# Pairing a minibinder with a bacterial pterin dehydratase

How do you hold on to a surface that is part polar and part oily? Our site offers a strand whose backbone can accept a hydrogen-bonding partner and, beside it, a helix bearing hydrophobic side chains. A binder has to cover the oily part without leaving the polar groups stranded. The target is a putative pterin-4-alpha-carbinolamine dehydratase from bacteria, and the binder has 69 residues.

The target sequence: MKEAFFMCAALTQSQIEEALKGLDGWSVEHAKLLKVYKLKDFKAALAFINLIGALAERLDHHPEIHNSWNRVTLRLCTHDAGGQITEKDLTLARAIQSVSLP

The starting binder: DEDDPDYFSFSLFFGGDPIFLFMRIKGRNYFVFVFRDGKIEIEPPGEPSEEAKEFVEAVAKFVESILKL

Here is the predicted structure of the unmutated complex.
């Protein structure tokens, strides 16, 4: 229904700052939520990306994923809100935070 | 240098059909499209090297497995 699209409105700076208190290692950079994970090796990084992909598919909301060897950088924003941060991004970040690192 | 992005890195963009990957392998760029029906297309400005092909195929298969959710 159309209400879901309106509930994806951009969050205020204050709302984002409060949410970040519960999101260890997440920050805001260039209007996106950002977190860098450093895994044991490349295989662990790919395993982590696979887990993140599964979460993203279930939530129908996807991060930008950048991998360089054992590092995985996640950037979250909502394109329908002009590339800004919405509650969908916070929901995804919380889900990602609950993943056991491989 | 294993942490050098020019040695190996990729960016994965979910957004619809296809899912897009931009890969950089030893200074060369590859564009990989993974379609939700399982089709995979690779569009380098030239054929990928045999070494790069292995990386591209591994990552593409990884993304393909995710799509089956």
């Amino acid at each position: 229904m159309k209400e879901a699209f309106f509930m994806c409105a951009a969050l205020t700076q204050s709302q984002i700052e409060e949410a970040l208190k519960g999101l260890d290692g997440w920050s805001v950079e260039h209007a996106k939520l950002l977190k860098v994970y450093k895994l044991k090796d490349f295989k662990a990084a790919l395993a982590f990306i696979n887990l993140i992909g599964a979460l993203a598919e279930r939530l129908d909301h996807h991060p930008e994923i950048h991998n360089s060897w054992n590092r995985v950088t996640l950037r979250l924003c909502t394109h329908d809100a002009g590339g800004q941060i919405t509650e969908k991004d916070l929901t995804l970040a919380r889900a990602i935070q609950s993943v056991s690192l491989p | 240098d294993e942490d050098d992005p020019d040695y190996f890195s990729f960016s994965l963009f979910f957004g619809g059909d296809p899912i897009f990957l931009f890969m950089r392998i030893k200074g060369r760029n590859y564009f990989v499209f993974v379609f939700r029906d399982g089709k995979i297309e690779i569009e380098p400005p030239g054929e990928p090297s045999e070494e790069a092909k292995e990386f591209v195929e591994a990552v593409a298969k990884f993304v393909e497995s995710i799509l089956k959710l």

All the structures here, and every shift in binding, are computational predictions that no measurement has confirmed.

At the outset, the binder's first strand runs along target residues 64 to 68, with binder F10 and L12 pairing backbone to backbone with target N67 and I65. At one end, binder Y7 and F8 meet target W69. At the other, binder F14 rests against target G53, H62 and I65. The binder's helix brings F62 and I66 against the target's helix, around N50.

Each round makes a substitution in the binder and compares it with the baseline, the best design up to that point.

## The paired strands

We begin with S9D, which is predicted to be deleterious. The binder's serine sits in the first strand, against target S68, and with aspartate there the model cannot place the binder reliably. One possible reading is that a carboxylate pays too much to shed its water in a spot that suits a small, neutral side chain.

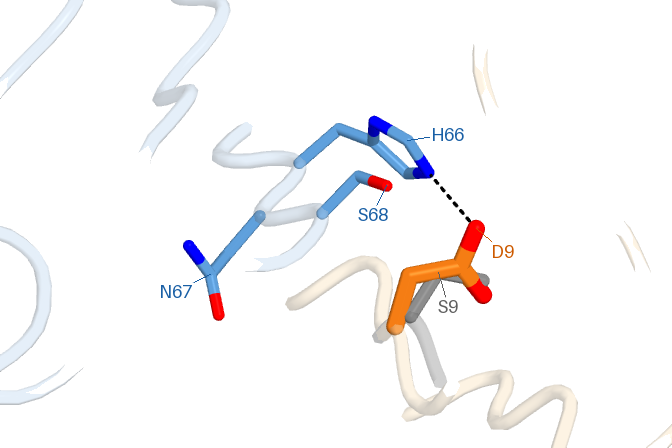
S9D near target H66, N67 and S68, with the old side chain in gray, the new one in orange and target residues in blue. Here and below, any dashes link polar atoms that lie close in one sampled model; the text goes by what most predictions agree on, which may be fewer bonds.

In round 2, L12E is predicted to bind worse. Binder L12 both pairs with the backbone of target I65 and packs against that residue. The glutamate variant has no dependable binding geometry, plausibly because it puts a charge where a hydrocarbon surface is needed.

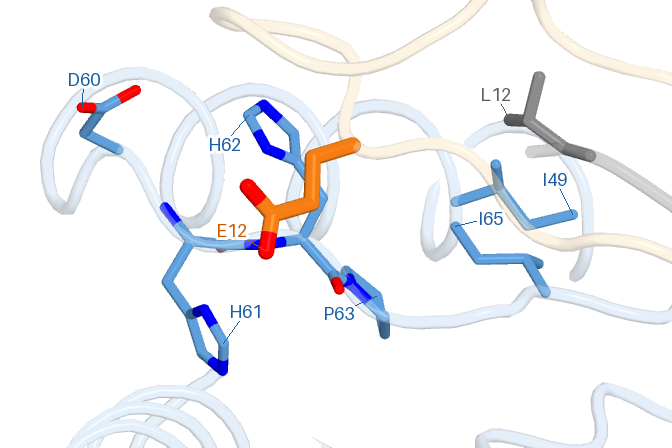
L12E, laid onto the earlier design's pose, with target I49, H62, P63 and I65 among the residues shown.

Round 3 brings S11D, and it outperforms the baseline in silico. The serine already hydrogen-bonds to target H66; aspartate keeps that bond and also packs against the histidine. A carboxylate is a good acceptor for an imidazole NH, which may explain the gain. Elsewhere, binder F14 picks up target A56 and P63, and binder F55 reaches target W69. We carry S11D forward.

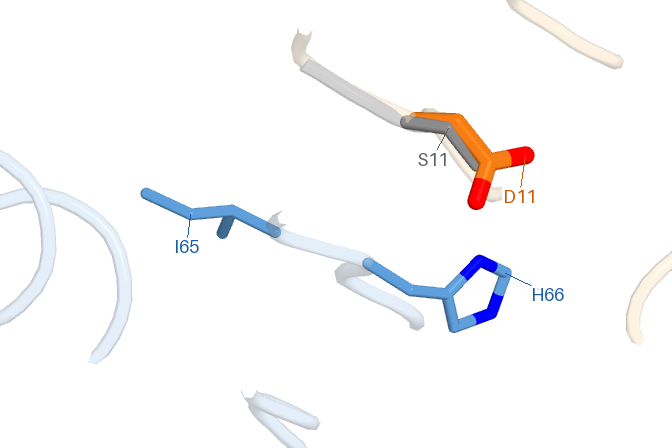
S11D beside target I65 and H66.

## The binder's second strand

Next is I19V, predicted to be neutral. Neither isoleucine nor valine makes lasting contact with the target from this position. Both are β-branched and comfortable in a strand, so the binder can probably spare the carbon. The baseline keeps I19.

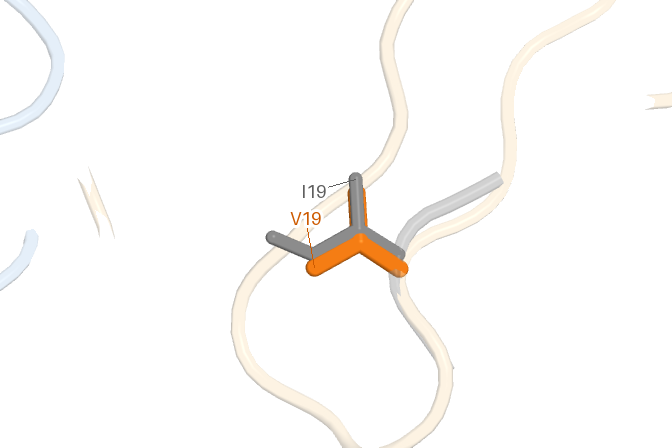
I19V, with no target residue close enough to be drawn.

M23A, in the same strand, is predicted to bind worse. The methionine has no persistent target contact either, yet the alanine variant cannot be positioned with confidence. The interface contacts do not explain this, though M23 may help support the binder's own fold.

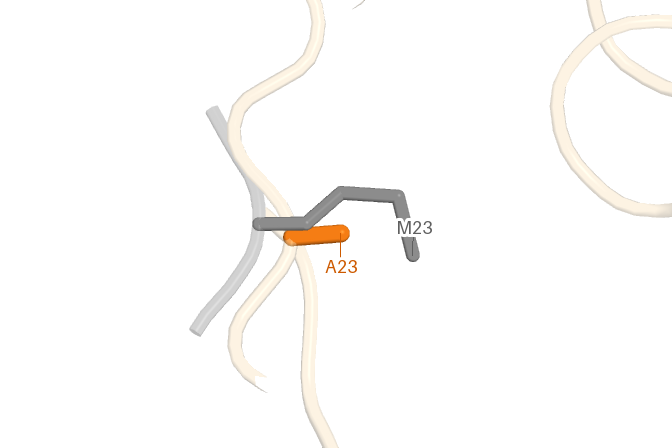
M23A, with no target residue near enough to appear.

## Along the strand, from I65 to W69 of the target

Round 6 tries D11Y, which underperforms in silico. Tyrosine still lies against target H66, but the aspartate's hydrogen bond is gone, and the neighboring binder F10 loses its backbone hydrogen bond to H66 too. Contact alone, it seems, is a poor replacement for a short polar partner.

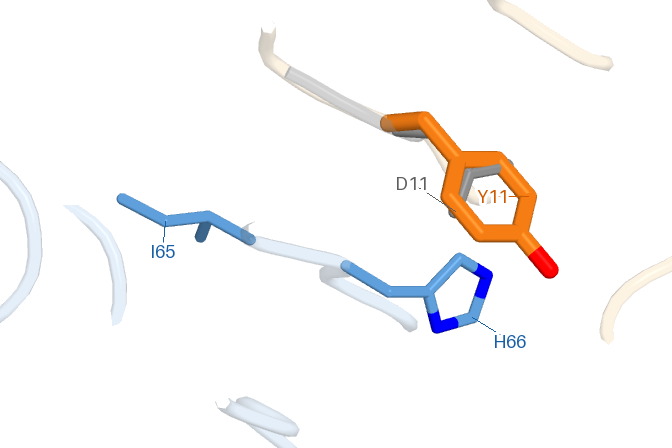
D11Y next to target I65 and H66.

For Y7W, the prediction is no real change in binding. This binder loop residue leans on target W69 whether it is tyrosine or tryptophan. The larger ring finds no new partner, and we stay with tyrosine.

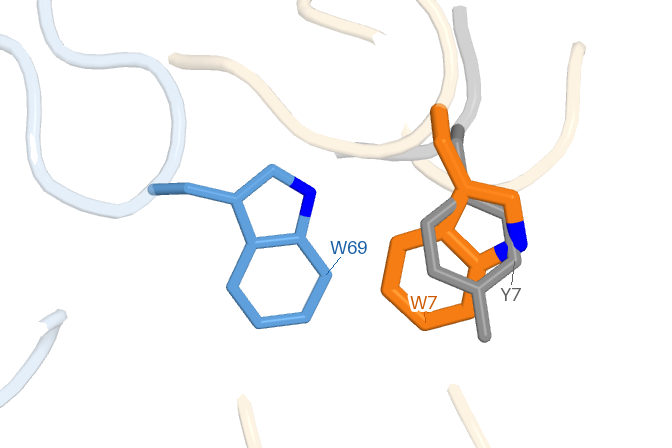
Y7W alongside target W69.

L12F is predicted to be strongly deleterious. Leucine packs on target I65 and pairs with its backbone, whereas phenylalanine leaves the model without a credible complex. Taken with L12E, this suggests that the position selects for shape as well as hydrophobicity, and that a rigid ring fits badly.

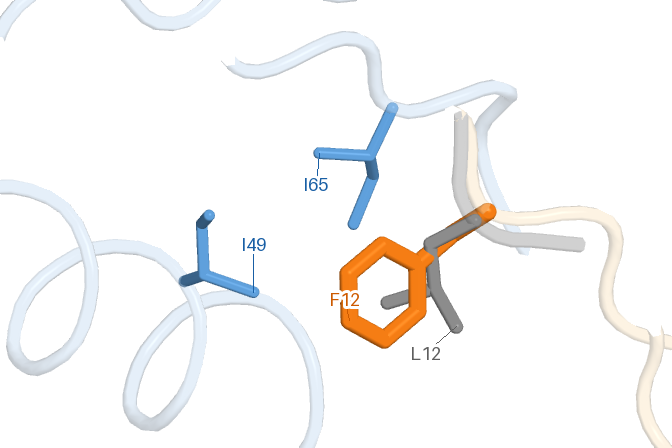
L12F with target I49 and I65.

With D11F, in round 9, the design is predicted to bind far worse. Aspartate hydrogen-bonds to target H66, something a phenylalanine side chain cannot do in the same way, and no reliable pose emerges. Both aromatics tried here fall below aspartate, consistent with a preference for a compact hydrogen-bonding group.

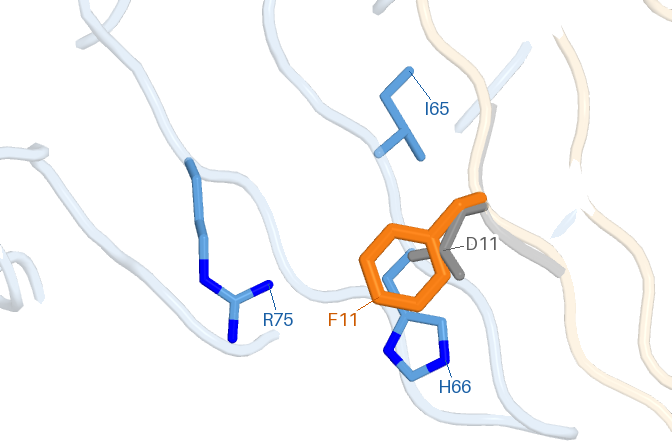
D11F near target I65, H66 and R75.

F8S also underperforms in silico, by a wide margin. Binder F8 packs against target F42 and W69 while its backbone hydrogen-bonds to target S68. With serine, the binder's placement becomes uncertain. The likely cost is the loss of an aromatic cluster that holds down this end of the strand.

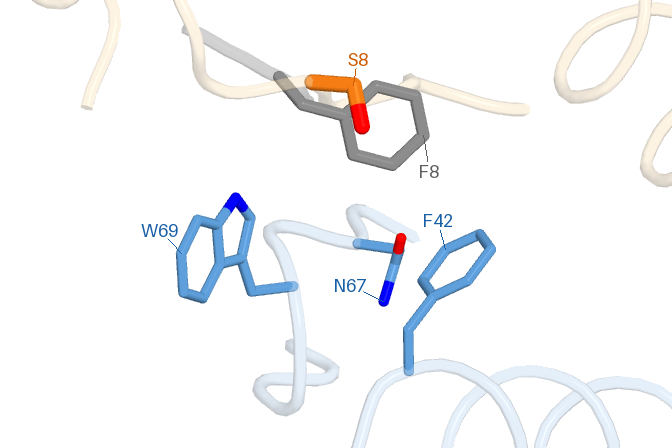
F8S with target F42, N67 and W69.

Round 11 adds a hydroxyl group, F10Y, and this is predicted to be beneficial. The phenylalanine touches target L46 and N67. Tyrosine keeps the packing and backbone pairing with N67 and gains a further hydrogen bond to that asparagine, although the L46 contact and the backbone bond to target H66 drop out of this model. A ring with a polar tip plausibly suits a place where an amide borders hydrophobic side chains. The baseline now carries S11D+F10Y.

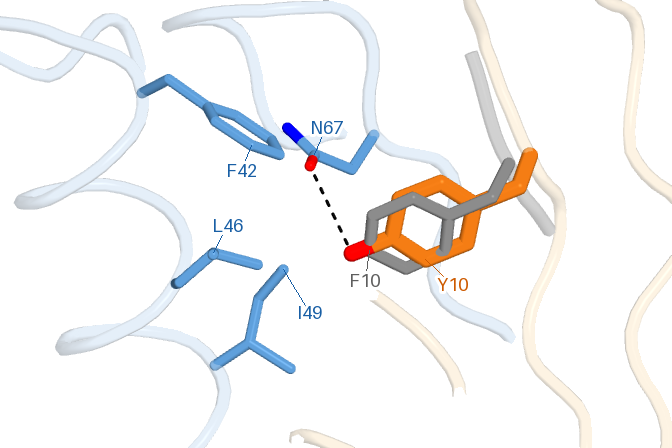
F10Y among target F42, L46, I49 and N67.

## The loops, the helix and the strand between them

G15E is predicted to bind worse than this new baseline. The glycine, in the binder loop following the first strand, only grazes target H62. Glutamate reaches target H79, packing against it and forming a hydrogen bond, so the contacts give no reason for the loss. Perhaps the loop needs glycine's backbone freedom.

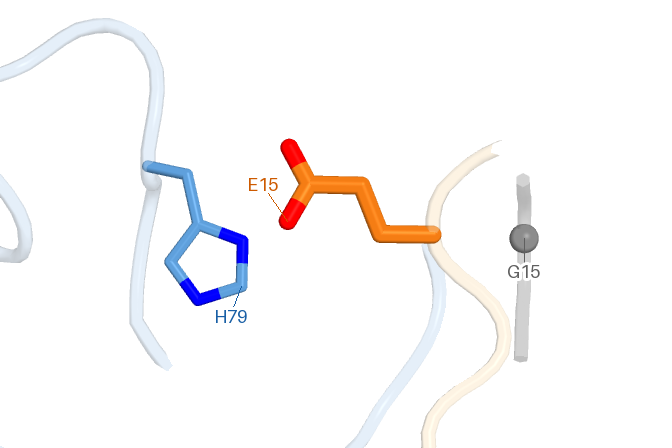
G15E and target H79, with the old binder laid onto the new pose.

On the binder's helix, S65N is predicted to be neutral. Serine and asparagine each just brush target N50, so the longer amide appears to add nothing. Serine stays.

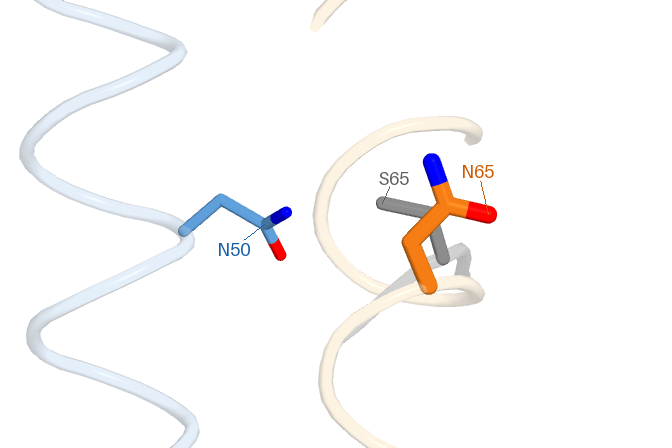
S65N opposite target N50.

Round 14 returns to the first strand with S9E, which is predicted to be strongly deleterious. Like serine, glutamate packs on target S68, and it also touches and hydrogen-bonds to target H66. A salt bridge between binder R36 and target E57, seen in the starting design, reappears, but binder Y7 loses its hold on target W69.

So new contacts need not add up to a better design. Both acids tried at position 9 fare worse than serine, which suggests that negative charge is unwelcome there. Here, glutamate may also compete with binder D11 for the same histidine.

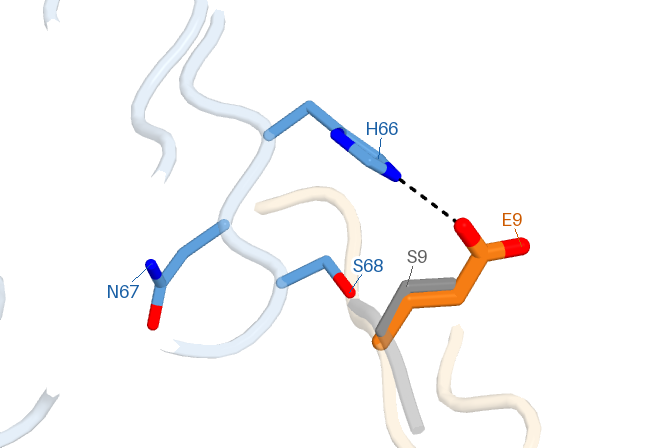
S9E beside target H66, N67 and S68.

At the binder's C-terminus, L69I leaves predicted binding about the same. Leucine rests on target A54, while isoleucine has no consistent target partner. That peripheral contact seems to count for little, and the baseline is unchanged.

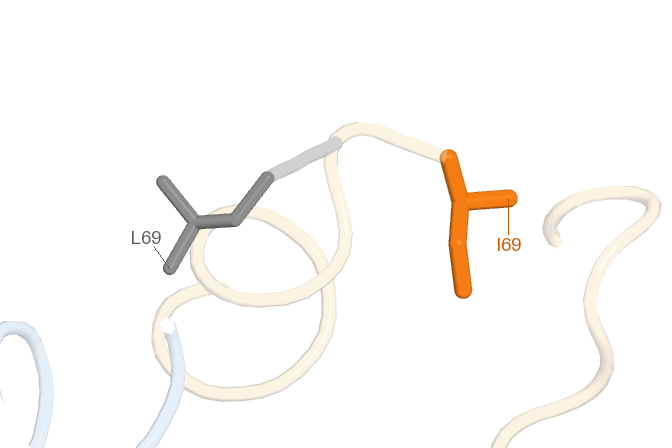
L69I, with the old binder laid onto the new pose and no target residue close enough to be drawn.

F62V, in the binder's helix, outperforms the baseline in silico. Phenylalanine packs against target L46, I49 and N50. Valine keeps L46 and N50 but gives up I49, and the salt bridge from binder R36 to target E57 is regained. A smaller side chain may let the helices settle together more comfortably. The salt bridge is unlikely to be the whole explanation, since it also appears with S9E. We keep F62V.

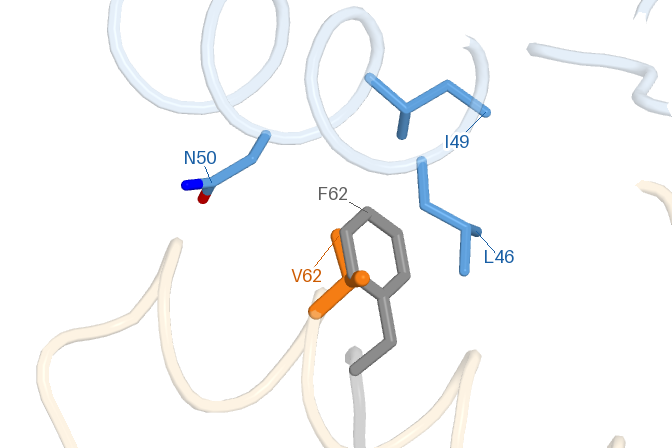
F62V facing target L46, I49 and N50.

In round 17, D4S is predicted to be neutral. The aspartate, in the binder's N-terminal loop, makes only glancing contact with target S68 and W69, and serine makes none that lasts. This charge appears to matter little, and the baseline retains it.

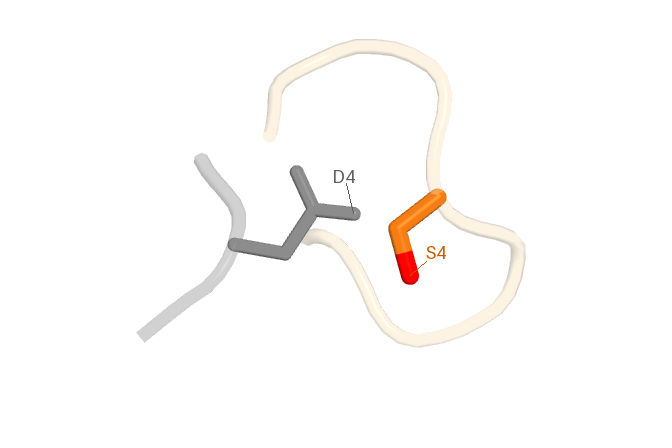
D4S, with the old binder laid onto the new pose and no target residue within drawing range.

## What the target asks of a binder

The best design is F10Y+S11D+F62V. It is predicted to bind far better than the starting binder, and its interface is modelled with confidence.

Its sequence: DEDDPDYFSYDLFFGGDPIFLFMRIKGRNYFVFVFRDGKIEIEPPGEPSEEAKEFVEAVAKVVESILKL

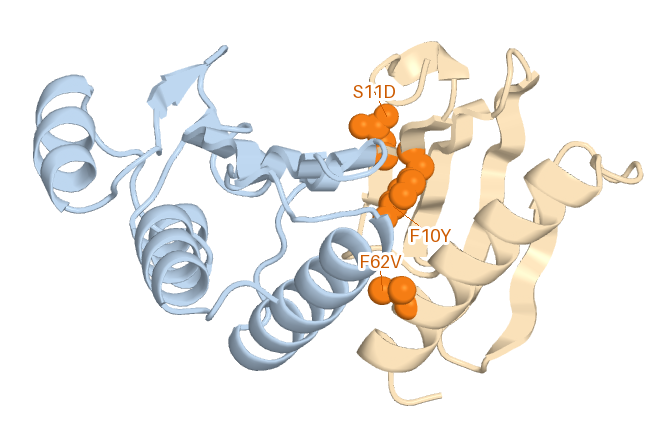
The whole final complex, with the target in pale blue, the binder in pale orange and the side chains that differ from the start as orange spheres.

The predictions favor a binder strand that pairs with the backbone of target I65 and N67, with each side chain matched to its surroundings. Binder position 8 wants a large hydrophobic ring against target F42 and W69, and position 9 does best as a small, neutral serine. Position 10 favors tyrosine, which both packs on and hydrogen-bonds to target N67. Position 11 favors aspartate facing target H66, and position 12 leucine against target I65.

Around that strand, the modelled interface includes binder Y7 and F55 on target W69, binder F13 on target E64, and binder F14 between the target's helix, loop and strand. On the binder's helix, a compact valine at 62 is preferred to phenylalanine against target L46 and N50, while binder S65 hydrogen-bonds to N50 and I66 packs nearby. Of these surrounding positions, 13, 14, 55 and 66 are never varied, so their preferences remain open.

The predictions argue against acids at binder positions 9, 12 and 15, against aromatic rings at 11 and 12, and against stripping down F8 or M23. The modest substitutions tried at 4, 7, 19, 65 and 69 make little computed difference. Above all, they favor precise placement along the paired strand, where the same aspartate is predicted to help at position 11 and to hurt at position 9.